Researcher: The target is bacterial dTDP-4-dehydrorhamnose 3,5-epimerase: MTQVHHHALSGVIEFTPPKSGDHRGFFSEVFKQSVLDAEGVEARWVQDNQSFSAQPGTVRGLHLQAPPFAQAKLIRVLRGAIFDVAVDIRRGSPTYGQWAGVELSAEKWNQLLVPVGYAHGFMTLVPDCEILYKVSARYAPGEEMAIRWDDPDLAIAWPDIGTEPVLSGKDAVAPSFAEFNTPFFYQG

The starting nanobody, numbered sequentially along its chain, is: QVQLVESGGGMVQPGGSLRLSCAASGFSFIDYLMSWVRRAPGKGPEWVSTILSRSDFTSYADSVKGRFTISRDNAKNTLYLQMNSLKPEDTALYYCTAFNPYISSDDKGKPQYWGQGTQVTVSS

Here is the predicted structure of the unmutated complex.
């Protein structure tokens, strides 16, 4: 049975599929839409992305795509461990600007659902991390928006792993949360 | 209430060995990713080694690979670092650190806990 944990931020859900093994290795049904449907997740998954990050302390994010190409994301780690972050950016939400950070790892076999209306980012905790994630809308570079990962108003508690963070040039200069005009509105 | 207490440091000649220990209390040790980080005099922090919560995955900085071994005893809530073939460049204050597997903006817990450190000095 897939273990399911609903985090305090509404719609942020952690899934841990069963993993069965014997002398040959393991088998796991790592994705089943019916499992997500049972939890009220109605996203239709259209694209899988994979990344590799060689250095510990690699930061990607915070990212989102604006409507009409808004994305829910289902993130899993194939190798290594990451600190995975979801930030509520729905204008008018009771948790607007709040975040949750979850360790995802190949060892834990856990996955995090980040719903539409949330910005997403992560920091790698070890070398040679491989991440696979499903998205509910295609990559639309013209609709991509970003928020600075270390924004002081968000105050995300990124761990200090003892190395300098490694970012793309684009992520390093992303706009502040104070200047960010969210395209998402809370429907309470 | 969370405590990480390092021990086992000391002075040793080049080529020698030391075993560091870190006694943990105040949290569910088996659920935490654990690391060793060192600070040499006049330098910033340097990641040394990490072990995941179930102890089957370990990783090392290139500078210590093949010489240092990280391990954990989840029954004793203790993290270890076996340091062999020590070099003067390994001279540093060695910290044990533990990563909280979950934290949020409204949680009063810390994302990471640090010990006070244990000094390792490698000199003739």
């Amino acid at each position: 049975m897939t273990q399911v944990h609903h985090h305090a931020l509404s719609g942020v859900i952690e899934f841990t599929p069963p993993k069965s093994g014997d002398h040959r290795g393991f088998f796991s049904e790592v994705f089943k839409q019916s499992v997500l449907d049972a939890e009220g997740v109605e996203a239709r998954w259209v694209q899988d992305n994979q990344s590799f990050s060689a250095q510990p302390g690699t930061v990607r994010g915070l990212h989102l795509q604006a409507p009409p190409f808004a994305q829910a994301k289902l993130i899993r780690v194939l190798r290594g461990a990451i600190f995975d972050v979801a930030v509520d950016i729905r204008r008018g939400s009771p948790t607007y600007g709040q975040w949750a950070g979850v360790e995802l790892s190949a060892e834990k076999w856990n996955q995090l659902l980040v719903p539409v209306g949330y910005a997403h980012g992560f920091m790698t905790l070890v070398p040679d991390c491989e991440i696979l994630y499903k998205v509910s809308a295609r990559y639309a570079p013209g609709e991509e928006m970003a928020i600075r990962w270390d924004d002081p108003d968000l105050a995300i508690a990124w761990p200090d792993i003892g190395t300098e963070p490694v970012l793309s040039g684009k992520d390093a200069v992303a706009p502040s949360f104070a200047e960010f005009n969210t395209p998402f509105f809370y429907q309470g | 209430q969370v405590q990480l207490v390092e021990s086992g440091g000391g002075m040793v000649q080049p080529g020698g060995s030391l075993r560091l220990s870190c006694a943990a209390s105040g949290f569910s040790f088996i659920d935490y990713l654990m690391s060793w980080v060192r600070r040499a005099p006049g330098k910033g922090p340097e990641w040394v080694s990490t072990i995941l919560s179930r102890s089957d995955f370990t990783s090392y900085a290139d500078s210590v690979k093949g010489r240092f071994t990280i391990s954990r005893d989840n029954a004793k809530n203790t993290l270890y670092l076996q340091m062999n073939s020590l070099k003067p460049e390994d001279t540093a204050l060695y910290y044990c650190t533990a990563f909280n597997p979950y934290i949020s903006s409204d949680d009063k817990g810390k994302p990471q806990y640090w010990g006070q450190g244990t000094q390792v000095t490698v000199s003739s």

Modeller: All structures and outcomes here are computed predictions, untested by experiment.

Researcher: With the starting design as our template, is the nanobody a worse binder after Ile103→Pro and Asp106→Leu?

Modeller: Yes, it is predicted to bind worse, so the template stays. In CDR3, Pro103 keeps isoleucine's contacts with target Phe83, Trp99 and Gly101, while position 106 still only grazes target Gln98. However, the pose shifts and binder Leu33 leaves target Glu103 and Leu125. This variant alone cannot separate the two changes.

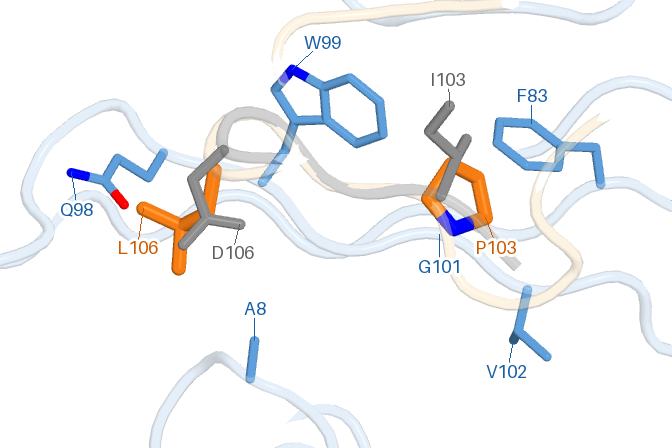
Ile103→Pro and Asp106→Leu near target Phe83, Gln98 and Trp99, with old side chains gray, new ones orange and target residues blue. Throughout, dashed lines are the polar contacts of just the one model drawn; the description keeps to bonds found in a majority of the models.

Researcher: Can the Leu52→Val variant out-bind the template?

Modeller: No, it is predicted to fall far short. This CDR2 position still touches target Glu107, but nearby binder Arg54 loses its packing and backbone hydrogen bond with that glutamate. The shorter, beta-branched valine may support the loop less well.

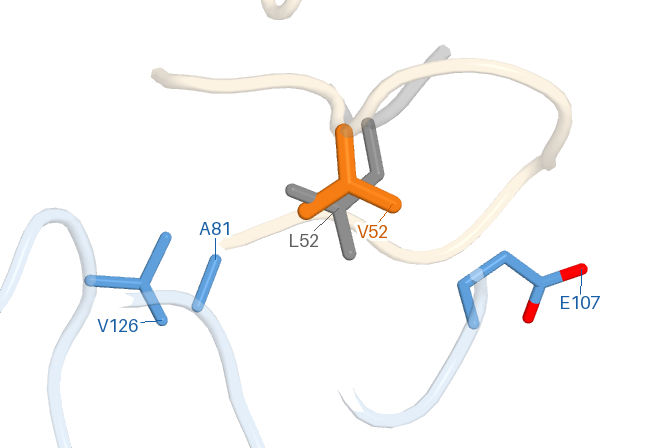
Leu52→Val near target Ala81, Glu107 and Val126.

Researcher: How does Leu52→Lys affect recognition of the target?

Modeller: Predicted recognition suffers greatly. Leucine rests against target Glu107, yet a lysine that could complement its charge yields no reliable binding pose. Taken with valine, this suggests that both leucine's shape and its hydrophobicity matter.

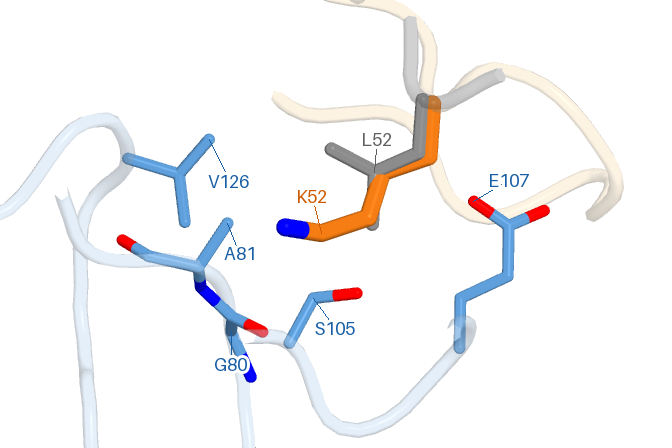
Leu52→Lys overlaid on the template's pose, near target Ala81, Glu107 and Val126.

Researcher: Would Asp106→Leu alone outcompete the template for the target?

Modeller: Yes, it is predicted to, and it becomes the template. Aspartate only grazes target Gln98, whereas leucine packs against it, and binder Ser105 gains a hydrogen bond to the same glutamine. A nonpolar side chain seems to seat this stretch of CDR3 better. That also points to proline as the liability in the earlier pair.

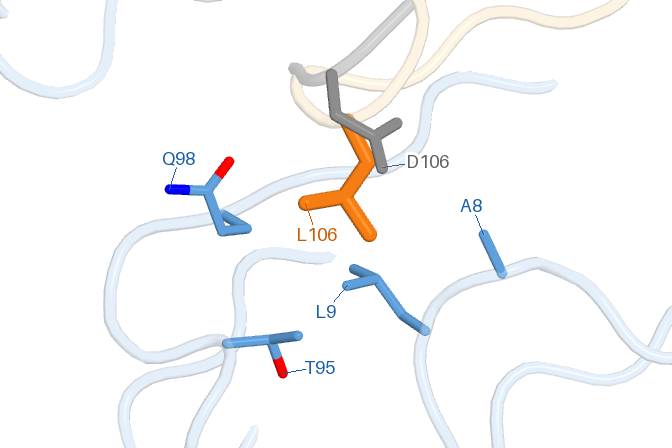
Asp106→Leu near target Ala8, Leu9, Thr95 and Gln98.

Researcher: What would you anticipate for binding with Leu106→Gly?

Modeller: A large predicted decline, so leucine stays. Glycine has no side chain to lay against target Gln98 and makes no lasting contact. Binder Ser105 also loses its hydrogen bond to that glutamine and its packing with target Trp99, perhaps because the loop becomes more flexible.

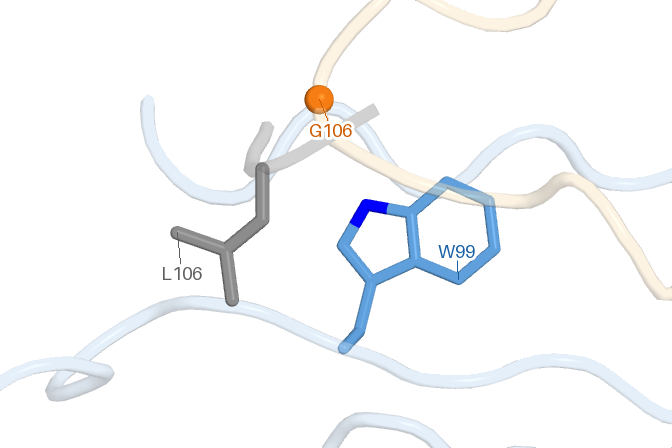
Leu106→Gly near target Trp99, with the template overlaid on the new pose.

Researcher: Is it a worse binder after Tyr102→Arg?

Modeller: No, predicted binding is about the same, and the template keeps tyrosine. That CDR3 ring touches target His7 and Val102, while arginine touches target His5 and His7 and forms a salt bridge with Glu14. The cost of pulling charged groups away from water may offset the new pairing.

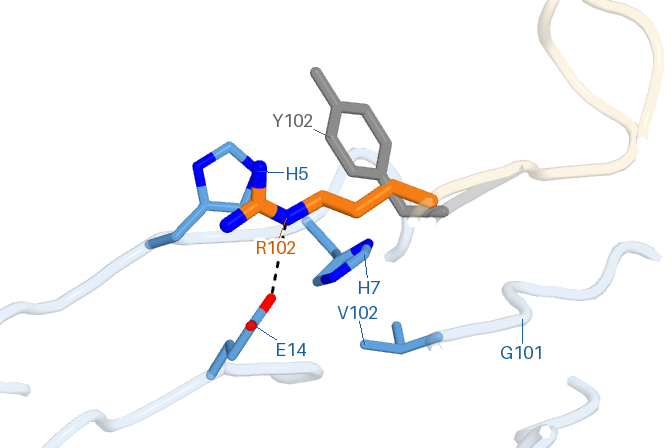
Tyr102→Arg near target His5, His7, Glu14 and Val102.

Researcher: Can a variant with Thr50→Glu and Ile103→Thr out-bind the template?

Modeller: No, it falls far short in the prediction, with no dependable pose. In the template, Thr50 in CDR2 meets target Val126, and binder Ile103 lies against target Phe83 and Trp99. Both changes bring more polarity to nonpolar surfaces, so either could be responsible.

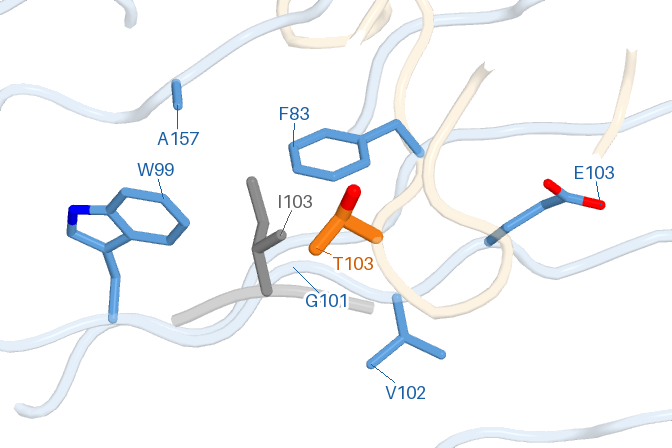
Ile103→Thr overlaid on the template's pose, near target Phe83, Trp99 and Gly101.

Researcher: Help me understand what Leu33→Asp does to recognition.

Modeller: It is predicted to suffer badly. Leu33 in CDR1 packs against target Glu103 and Leu125, and with aspartate no convincing complex emerges. Aspartate probably gives up hydrophobic contact while placing a negative charge beside the glutamate.

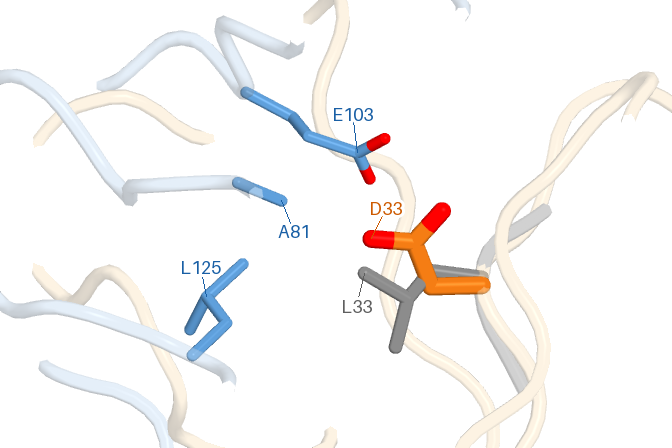
Leu33→Asp overlaid on the template's pose, near target Ala81, Glu103 and Leu125.

Researcher: Would Leu33→His with Asp56→Lys outcompete the template?

Modeller: No, it is expected to lose by a wide margin. Histidine keeps none of leucine's contacts, and position 56 in CDR2 has no stable contact before or after. The pose shifts, breaking binder Trp47's backbone hydrogen bond with target Gly162 and binder Trp114's packing with target Asp160. Histidine is the likelier cause, though its effect is not isolated.

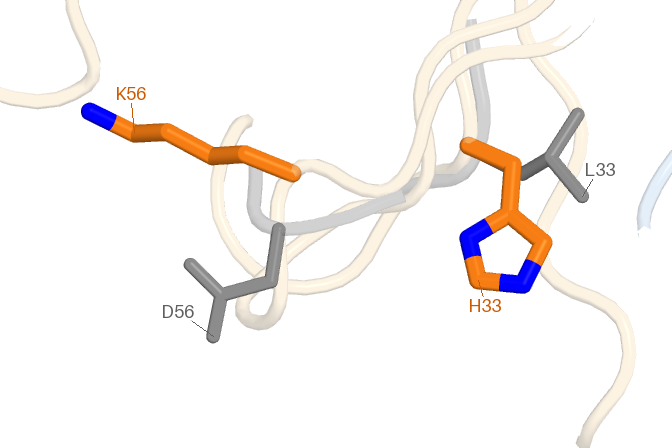
Leu33→His and Asp56→Lys, with the template overlaid on the new pose and no target residue close enough to draw.

Researcher: What would you anticipate from Leu33→Arg?

Modeller: A steep decline in predicted binding. Arginine could in principle pair with target Glu103, but leucine's packing there and on target Leu125 gives way to an uncertain pose. Since both charges fare badly, the site appears to prefer a moderately sized nonpolar residue.

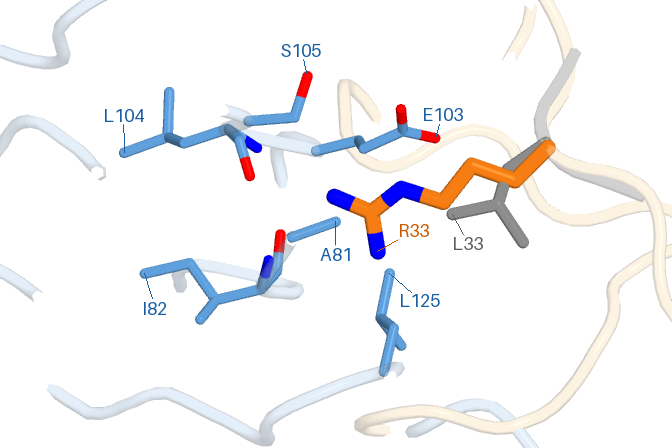
Leu33→Arg overlaid on the template's pose, near target Ala81, Glu103 and Leu125.

Researcher: Does Tyr102→Ile make it a worse binder?

Modeller: No, modelled binding is about the same, and the template stays. Isoleucine keeps the contact with target His7 but loses target Val102, while binder Val37 gains contact with target Gly162. As with arginine, the aromatic ring seems dispensable.

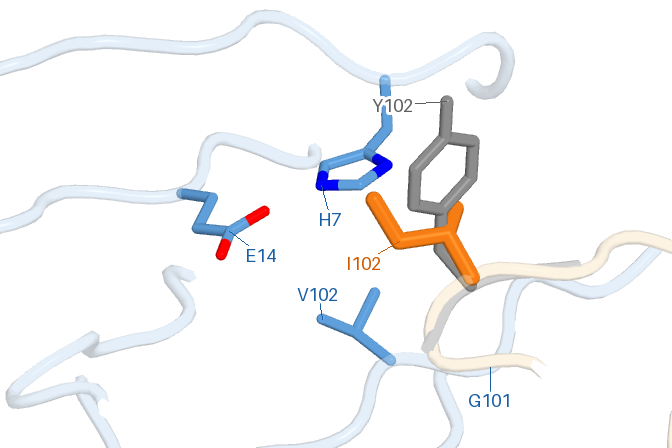
Tyr102→Ile near target His7, Glu14 and Val102.

Researcher: Can Phe99→Asn with Leu106→Trp out-bind the template?

Modeller: No, the prediction puts it far behind, without a trustworthy pose. Phe99 in CDR3 covers target Pro159 and Ile161, a hydrophobic patch that small, polar asparagine probably suits poorly. Tryptophan might also be too bulky where leucine meets target Gln98. Neither change can be blamed alone.

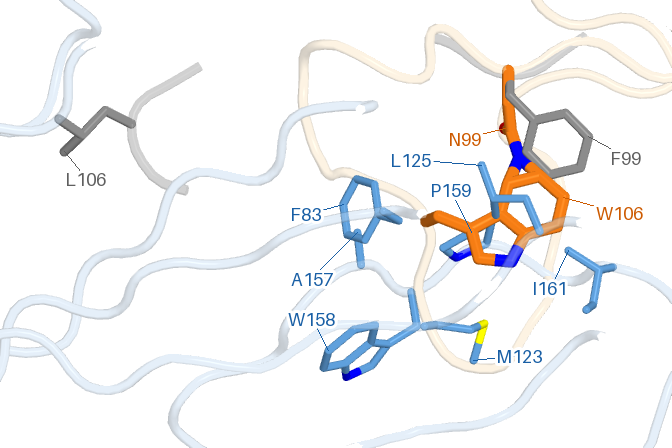
Phe99→Asn and Leu106→Trp overlaid on the template's pose, with target Phe83, Trp158, Pro159 and Ile161.

Researcher: What is the effect of Ser53→Arg on recognition?

Modeller: Predicted recognition suffers severely. This CDR2 serine only brushes target Glu107 and Lys108, yet arginine leaves the binder without a well-defined placement. Those light contacts do not explain the loss, though crowding or repulsion from the lysine might.

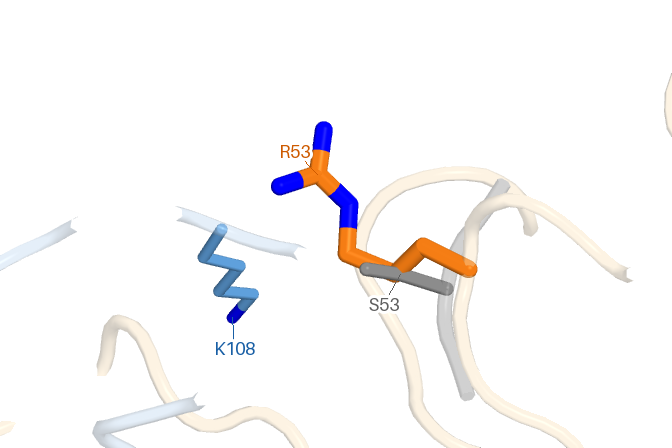
Ser53→Arg overlaid on the template's pose, near target Lys108.

Researcher: Would the Pro101→Val variant outcompete the template?

Modeller: Yes, the prediction favors it, so Val101 joins Leu106 in the template. This CDR3 position keeps its backbone hydrogen bond with target Glu103 and now packs against it too. Valine favors extended backbones, which may suit pairing with this target strand. Binder Leu52 trades target Glu107 for Ala81, and binder Ser53 gains a hydrogen bond to target Lys108, although binder Leu33 loses contact with target Glu103.

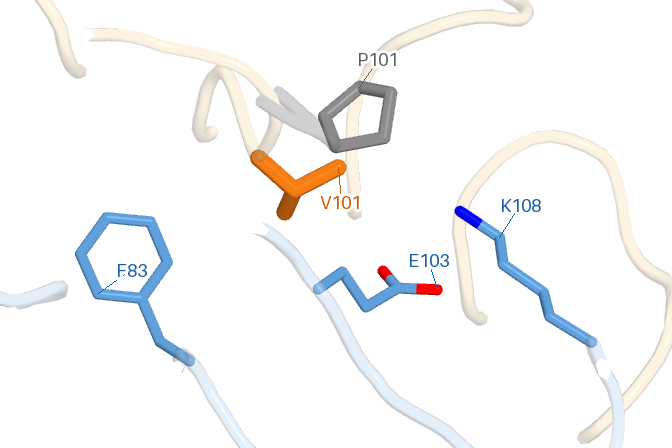
Pro101→Val near target Phe83, Glu103 and Lys108.

Researcher: What would you anticipate from Ile103→Pro on this template?

Modeller: A decline in predicted binding, so isoleucine stays. Proline retains the packing with target Phe83 and Trp99 and a backbone hydrogen bond with Gly101. Neighboring contacts rearrange, with binder Tyr102 losing target His5 and binder Ser104 losing target Ala100, while others form. The contacts give no clear cause, but proline's constrained backbone and missing amide hydrogen may suit strand pairing poorly.

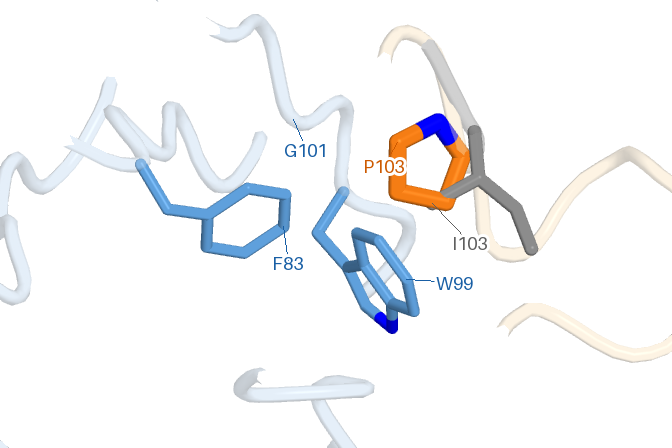
Ile103→Pro near target Phe83, Trp99 and Gly101.

Researcher: Is it a worse binder after Phe29→Ile and Ser55→Val?

Modeller: No, it is predicted to bind better, and both changes enter the template. In CDR2, serine only skims target Glu107, whereas valine packs against target Glu107 and Lys108, plausibly along their nonpolar stems. Binder Phe57 also takes over from Thr50 against target Val126. Position 29 in CDR1 makes no stable contact either way, so valine offers the more visible explanation, but an indirect contribution from isoleucine remains possible.

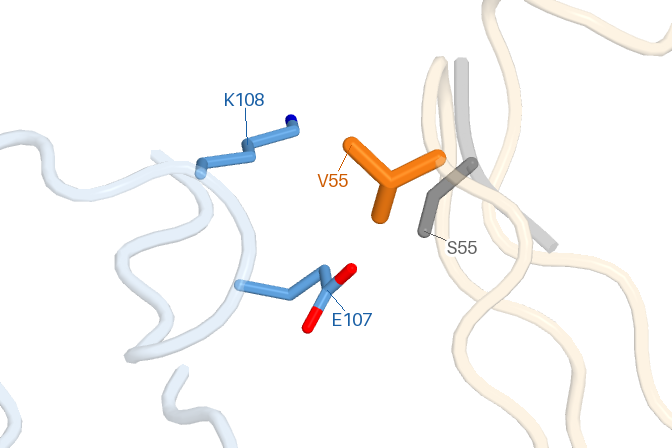
Ser55→Val near target Glu107 and Lys108.

Researcher: Can the Ile103→Val variant out-bind the template?

Modeller: No, they tie in the prediction, and isoleucine stays. Valine preserves the packing with target Phe83 and Trp99 and the backbone hydrogen bond with Gly101, so a slightly smaller branched, nonpolar side chain seems sufficient.

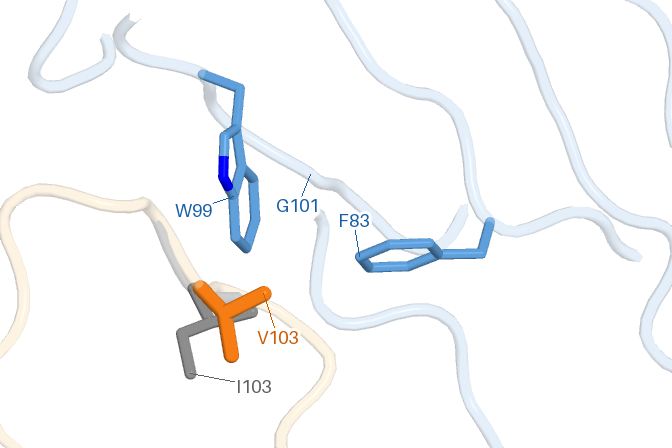
Ile103→Val near target Phe83, Trp99 and Gly101.

Researcher: Which design is best overall?

Modeller: The one carrying Phe29→Ile, Ser55→Val, Pro101→Val and Asp106→Leu. It is predicted to bind far better than the start, with a confidently modelled interface. Its sequence is: QVQLVESGGGMVQPGGSLRLSCAASGFSIIDYLMSWVRRAPGKGPEWVSTILSRVDFTSYADSVKGRFTISRDNAKNTLYLQMNSLKPEDTALYYCTAFNVYISSLDKGKPQYWGQGTQVTVSS

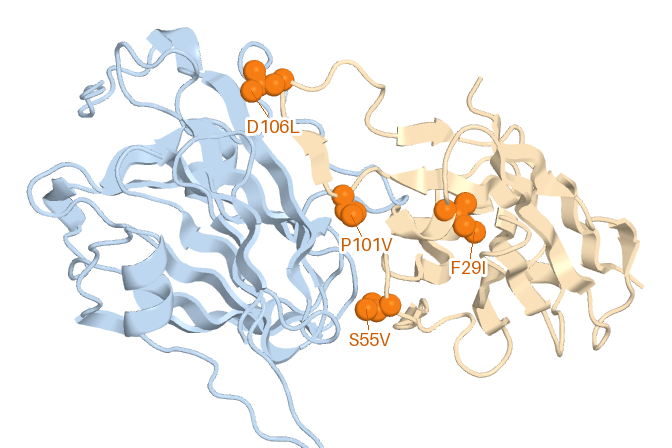
The whole final complex, with the target pale blue, the binder pale orange and side chains that differ from the start as orange spheres.

Researcher: What does this target want from a binder?

Modeller: The predictions favor a CDR3 that pairs with a target strand, with binder positions 101, 103 and 105 making backbone hydrogen bonds to target Glu103, Gly101 and Trp99 respectively. Along that loop they favor valine at 101, isoleucine or valine at 103 and leucine at 106, while 102 accepts tyrosine, arginine or isoleucine.

Elsewhere in the binder, they favor leucine at 33 and 52, a small serine at 53 and, on evidence from paired changes, valine at 55 and phenylalanine at 99. Framework Trp47 and Trp114 rest against the target loop around Asp160 to Thr163, though no variant tests them.

The predictions argue against charges at binder position 33, valine or lysine at 52, arginine at 53, proline at 103 and glycine at 106. Even beside the target's charged residues, they generally favor well-fitting nonpolar side chains over an added opposite charge.